# Designing a Minibinder Against an Acetyltransferase

Target, an acetyltransferase: MNIWTKLAMFSFFETDRLYLRPFFFSDSQDFREIASNPENLQFIFPTQASLEESQYALANYFMKSPLGVWAICNQKNQQMIGSIKFEKLDEIKKEAELGYFLRKDAWSQGFMTEVVRKICQLSFEEFGLKQLSIITHLENEASQRVALKSGFSLFRQFKGSDRYTRKMRDYLEFRYVKGEFNE

Starting binder: MTVMEFVTRYLSDEDMDILQELAENDDEDLEEFDAIWERAVEKVEEAGDEDATRESVRNAFLKVSYYLSLFR

This is the structural model for those sequences.
């Protein structure tokens, strides 16, 4: 059974406090709130994103190709609070990069670590992947902690250009190899 | 200029694919990123859109890139 069929079979799953599913168009309001985070607006949006812009982005960038893209929802109140996605999925090498985001008021509750641990388990046990990676800024201590608590190890540091500030920035690559996964 | 108007009128499918690939990379080629924007500006100028400014095109371009990069 190929990885795309497996991704379809696991398009819905739960963790202790969360459930993961494909995006729904009705996520547009929650998505708008996340995307309109004030920390991001000062570089990119001189004004808050409209609902129409959020609906367009959600449909075209998150829902059009749904396999390997999950909305993260809080079981307690059904709120969509973020997302996790496979990036750079390589079916030959059996490798993928994880990307994710979480609304700011959901931080520091262990939610993303909980999700990443479950995704790692599925990746190694069901999706046939051999290695996962997370790339994050050197300054992003929260993402670094998620990677480390989820079983990733620091692999390298490298420099790249930040397209918004136009400055060289330091990035960290974390890797989790299946042979290091004990369950 | 809205994200939808920009993408529909002034961003080619090929450039959209390139922009999406660039959004997945943190050590990206800024020349390629900038070239997409400059090509979109050229299309606006060719269309004679009197209400579009270089700044408004830049803002829409950066919004598309932002949405594509949320997973970064």
């Amino acid at each position: 059974m190929n990885i795309w069929t497996k991704l379809a079979m696991f398009s819905f799953f739960e963790t202790d406090r969360l459930y993961l599913r494909p995006f729904f168009f009705s996520d547009s309001q929650d998505f708008r709130e996340i995307a309109s985070n004030p920390e991001n607006l000062q570089f990119i949006f001189p004004t808050q994103a409209s609902l129409e812009e959020s609906q367009y982005a959600l449909a075209n960038y998150f829902m059009k190709s749904p396999l390997g893209v999950w909305a993260i929802c809080n079981q307690k109140n059904q709120q969509m609070i973020g997302s996790i996605k496979f990036e750079k999925l390589d079916e030959i090498k059996k490798e993928a990069e994880l990307g994710y985001f979480l609304r700011k008021d959901a931080w520091s509750q262990g939610f993303m670590t909980e999700v990443v641990r479950k995704i790692c388990q599925l990746s190694f046990e069901e999706f046939g992947l051999k290695q996962l990676s997370i790339i994050t800024h050197l300054e992003n201590e929260a993402s670094q902690r998620v990677a480390l608590k989820s079983g990733f190890s620091l692999f390298r540091q490298f420099k790249g250009s930040d397209r918004y500030t136009r400055k060289m920035r330091d990035y960290l690559e974390f890797r989790y190899v299946k042979g290091e996964f004990n369950e | 200029m809205t994200v939808m108007e920009f993408v529909t009128r002034y961003l080619s499918d090929e450039d959209m694919d390139i922009l999406q690939e660039l959004a997945e990379n943190d050590d990206e080629d800024l020349e390629e990123f900038d070239a997409i924007w400059e090509r979109a500006v050229e299309k606006v100028e060719e269309a004679g859109d009197e209400d579009a400014t270089r700044e408004s095109v830049r803002n829409a371009f950066l919004k598309v890139s932002y949405y594509l990069s949320l997973f970064r």

All structures and outcomes here were computed rather than measured, so every statement about binding is a prediction.

## Helix 1 and the end of helix 4

Step 1 made the change V7E in the binder's helix 1, where valine had only grazed the target's Y56 and Y61. The variant scored far above the starting design and became the running best. E7 packed against both tyrosines and hydrogen-bonded to each, probably because glutamate offered the length and the acceptor atoms to meet their hydroxyls.

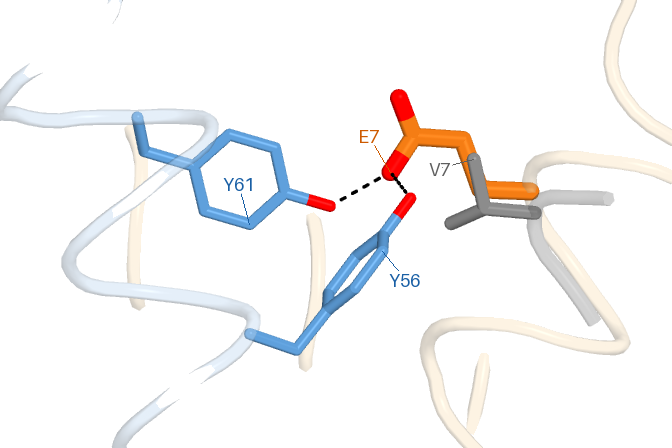
V7E beside target Y56 and Y61, with the old side chain gray, the new one orange and target residues blue. Throughout, dashed lines are the polar contacts of just the one model drawn; a bond that most other predictions lack is treated as absent in the text.

Step 2 tried F71E in helix 4. The phenylalanine had nestled among target F62, S83, I84, K85, G99, Y100 and F101, pairing backbones with Y100. This design scored far below the running best and was discarded. It could not be placed reliably on the target, plausibly because a charge suited this largely aromatic pocket poorly.

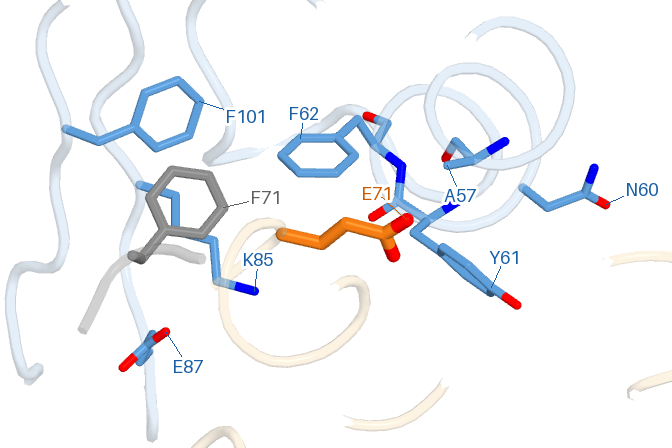
F71E laid onto the earlier pose, with target Y61, F62, K85 and F101.

## Helices 3 and 4

Step 3 paired F33Y with Y66F. F33, in helix 3, had rested on target R163. Y66, in helix 4, had packed against target A35, L41 and F45 and hydrogen-bonded to the A35 backbone. The pair scored far below the running best and was dropped. Both rings kept their packing, but the bond to A35 vanished and binder E24 came near the like-charged target E87. Neither change could be blamed alone.

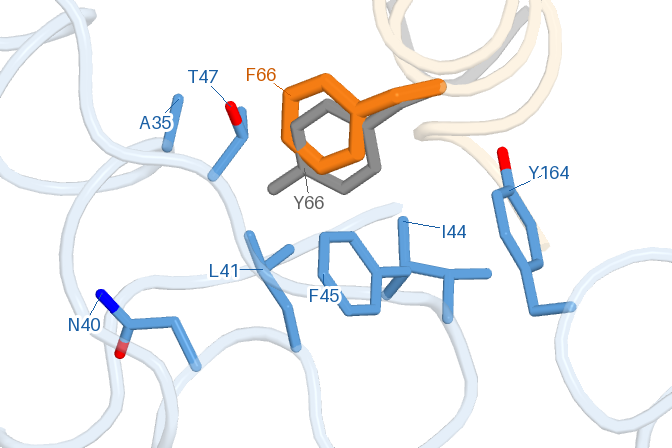
Y66F with target A35, L41, F45 and Y164.

Step 4 combined Y66F with V64R, also in helix 4, where valine had lightly brushed target Y61. Scoring above the running best, this pair was carried forward. R64 packed on Y61, F66 lay against target L41 and Y164, and binder D17 gained a salt bridge to target K64. Arginine's longer reach may have helped. The two Y66F variants could not show whether F33Y had hurt, V64R had compensated, or both.

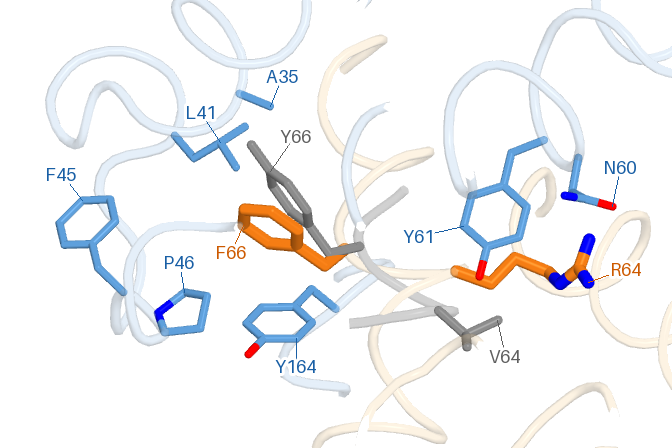
Y66F and V64R with target L41, Y61 and Y164.

## Helix 1 and the central loop

Step 5 introduced V3L in helix 1, where valine had touched target E53 and Y56. The result scored far below the running best and was set aside. L3 contacted Y56 and Y61 instead, while binder M4 lost target E52. The larger side chain may have nudged the helix, though the contacts hardly explained so large a drop.

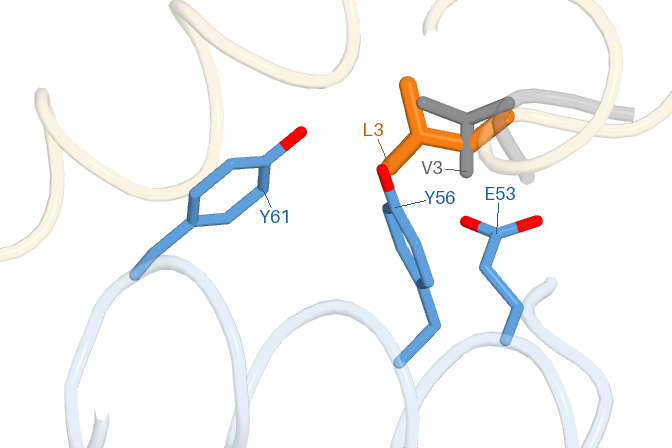
V3L with target E53, Y56 and Y61.

Step 6 brought D26N, E28D and V41K together. In the binder's central loop, D26 had formed a salt bridge with target R163 and paired backbones with S161, but sat near the negative E97. Neither E28 in the loop nor V41 in helix 3 had held a lasting contact. The trio scored above the running best and replaced it. N26 packed on R163 and hydrogen-bonded to target R166 and the S161 backbone, D28 formed a salt bridge with R166, and K41 stayed clear of the target. Engaging R166 while easing repulsion may have helped, but no change was isolated.

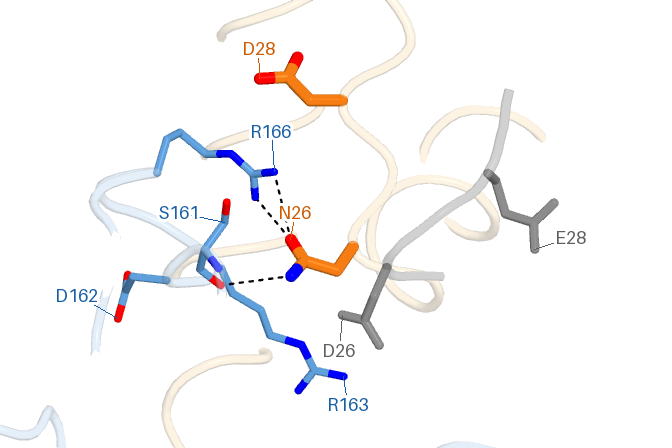
D26N and E28D with target S161, R163 and R166, the old binder laid onto the new pose.

## The C-terminal residues

Step 7 reversed the last residue's charge with R72E. The arginine had made a salt bridge to target E97 and packed on I135, while lying near the positive R163. The variant scored about level with the running best and was not kept. E72 paired with R163 but approached the negative target D162, so each charge apparently met both attraction and repulsion.

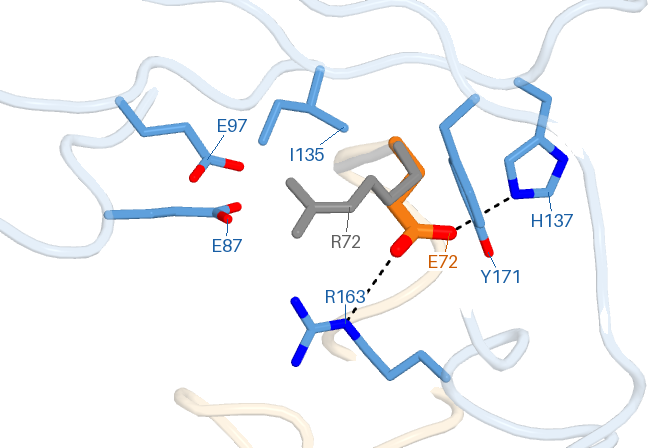
R72E with target E97, I135 and R163.

Step 8 tested L68N in helix 4. Leucine had packed on target F62 and R163, with a backbone hydrogen bond to the latter. Asparagine scored far below the running best and was rejected. It only skimmed target F62 and K85, suggesting that a small amide could not replace leucine's nonpolar surface.

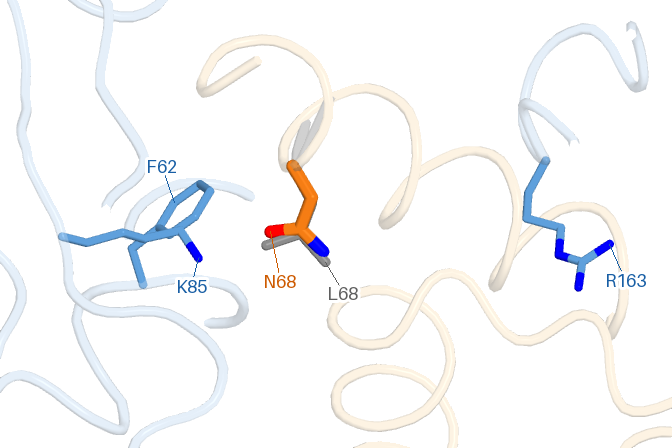
L68N with target F62, K85 and R163.

Step 9 combined S69A, F71L and R72H. S69 had faintly touched target I44 and R163, F71 had filled the aromatic pocket, and R72 had paired with target E97. Together they scored far below the running best, which stood. A69 and H72 made only glancing contacts, and L71 kept the backbone bond to target Y100 but lost F62 and S83. An underfilled pocket was a plausible cause, though the lost salt bridge could also have mattered.

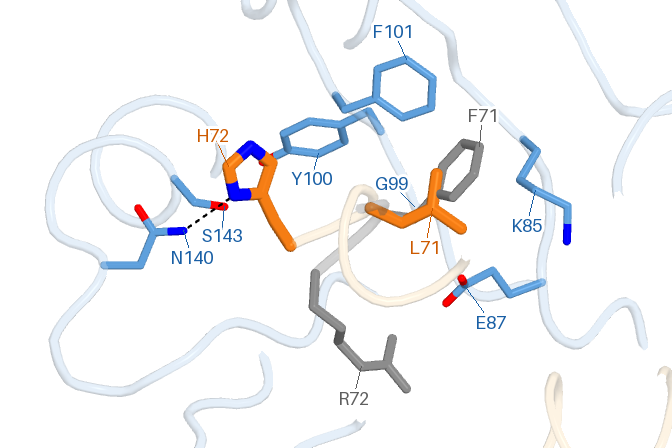
R72H and F71L with target K85, Y100, F101 and N140.

## Contacts along the target's aromatic residues

Step 10 made the changes T8I, N26D and K63I. T8 in helix 1 had packed on target Y56, N26 had bonded to target S161 and R166, and K63 in helix 4 had leaned on target Y61. The design scored much the same as the running best and was not adopted. The isoleucines kept those tyrosine contacts, and D26 formed a salt bridge with R166. Position 26 thus seemed to accept either an amide or an acid, unless the changes offset one another.

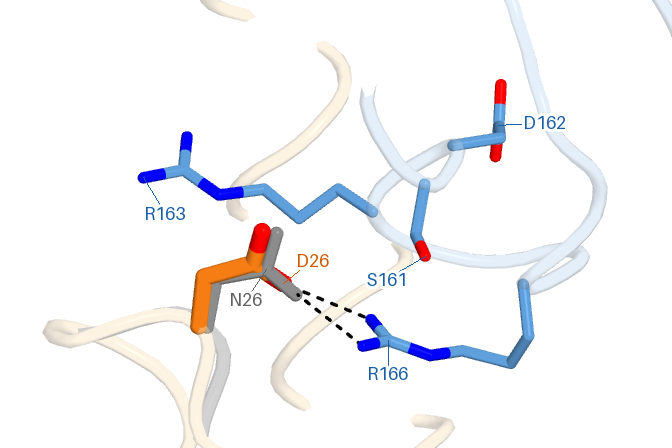
N26D with target S161, R163 and R166.

Step 11 tried F71Y, adding a hydroxyl to the ring held by target F62, Y100 and F101. It scored neither clearly above nor below the running best, so phenylalanine stayed. Y71 preserved the packing and added a hydrogen bond to target S83. That bond may merely have repaid the cost of burying the hydroxyl.

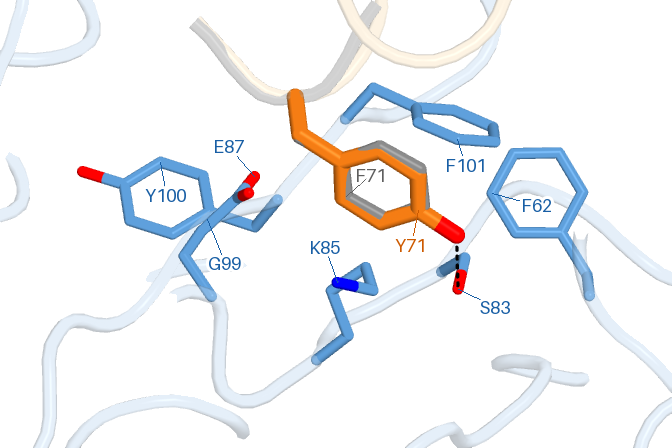
F71Y with target F62, S83, Y100 and F101.

Step 12 joined L68N and F71L, replacing two binder residues that had both packed on target F62. The combination scored far below the running best and was abandoned. No dependable binding arrangement emerged. L68N had been costly alone, so the share due to F71L remained unknown.

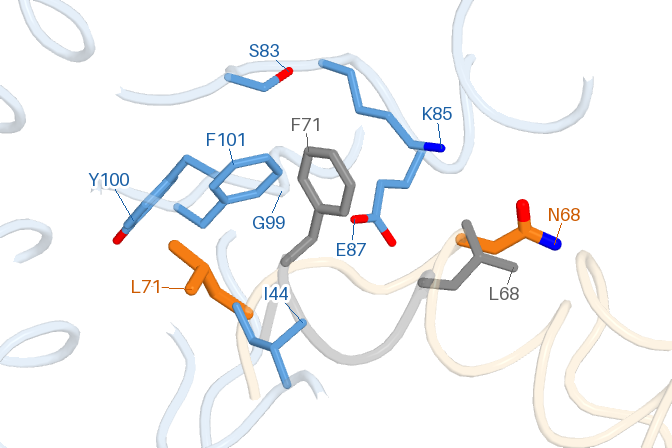
F71L and L68N with target K85, Y100 and F101.

## Helix 1 and the middle of helix 4

Step 13 combined M4F, F61L and F66M. M4 had packed on target E52 and Y56, the binder's F61 had grazed target R166, and F66 had rested on target L41, P46 and Y164. These changes scored far below the running best and were dropped. F4 kept only Y56, L61 had no persistent partner, and M66 touched target F45 and Y164. Binder L68 also lost target F62. Disturbed packing was a likely cause, but the responsible change was unclear.

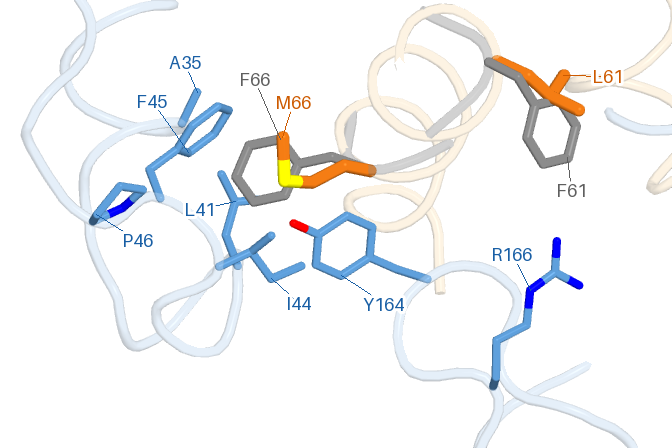
F66M and F61L with target L41, F45, P46, Y164 and R166.

Step 14 paired E7D with L62M. E7 had packed on and hydrogen-bonded to target Y56, and the binder's L62 had lain against target Y164 and R166. The variant scored far below the running best and was not retained. Its position on the target was uncertain. Aspartate may have been too short to reach Y56, or methionine may have fitted less snugly.

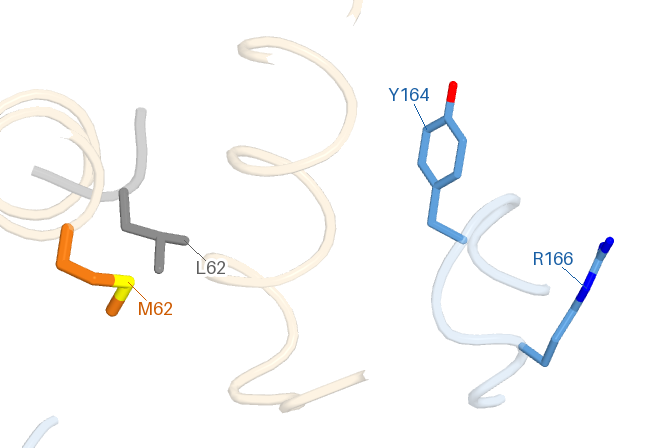
L62M with target Y164 and R166.

Step 15 tried F61V with F66W. The binder's F61 had only skirted target R166, whereas F66 had packed on target L41, P46 and Y164. This pair scored far below the running best, leaving it unchanged. V61 still grazed R166, and W66 touched target A35, L41, F45 and Y164, so the contacts offered little explanation. Tryptophan may have crowded the site, or valine, a poor helix former, may have unsettled helix 4.

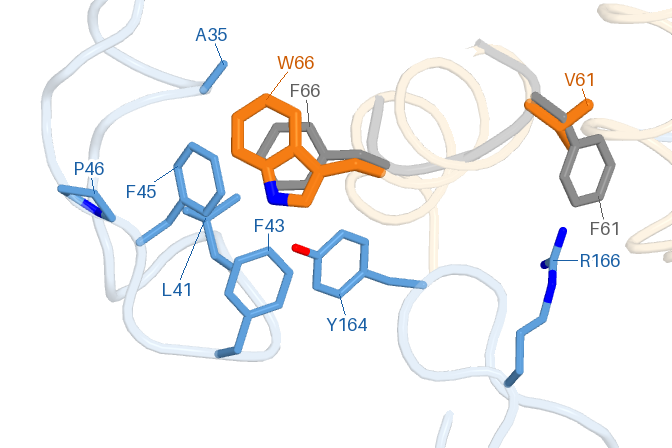
F66W and F61V with target A35, L41, F45, Y164 and R166.

## The whole interface

The best design came from step 6 and carried V7E, D26N, E28D, V41K, V64R and Y66F. It scored far above the starting design, with a confidently predicted interface.

Final binder: MTVMEFETRYLSDEDMDILQELAENNDDDLEEFDAIWERAKEKVEEAGDEDATRESVRNAFLKRSFYLSLFR

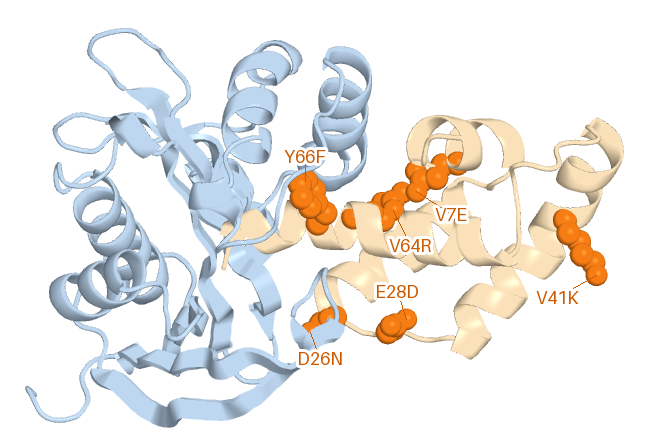
The final complex, with the target pale blue, the binder pale orange and side chains that differ from the start as orange spheres.

The predictions favored an interface carried by the binder's helix 4. Position 71 needed an aromatic ring, phenylalanine or tyrosine, among target F62, Y100 and F101, and position 68 favored nonpolar leucine against target F62. Binder Y67 and L70 packed around target F31 and A35 but were never varied. Binder F66 and R64 were favored as a pair.

Beside this core, the predictions favored glutamate at binder position 7, reaching target Y56. Hydrogen-bond acceptors or acids at binder positions 26 and 28 appeared to suit target R166, while position 72 tolerated either charge.

The clearest changes to avoid were an acid at 71, asparagine at 68 and leucine at 3. Leucine at 71, aspartate at 7, methionine or tryptophan at 66, and replacements for binder F61 or L62 were also disfavored, but only in combinations, so their individual effects on predicted binding remained uncertain.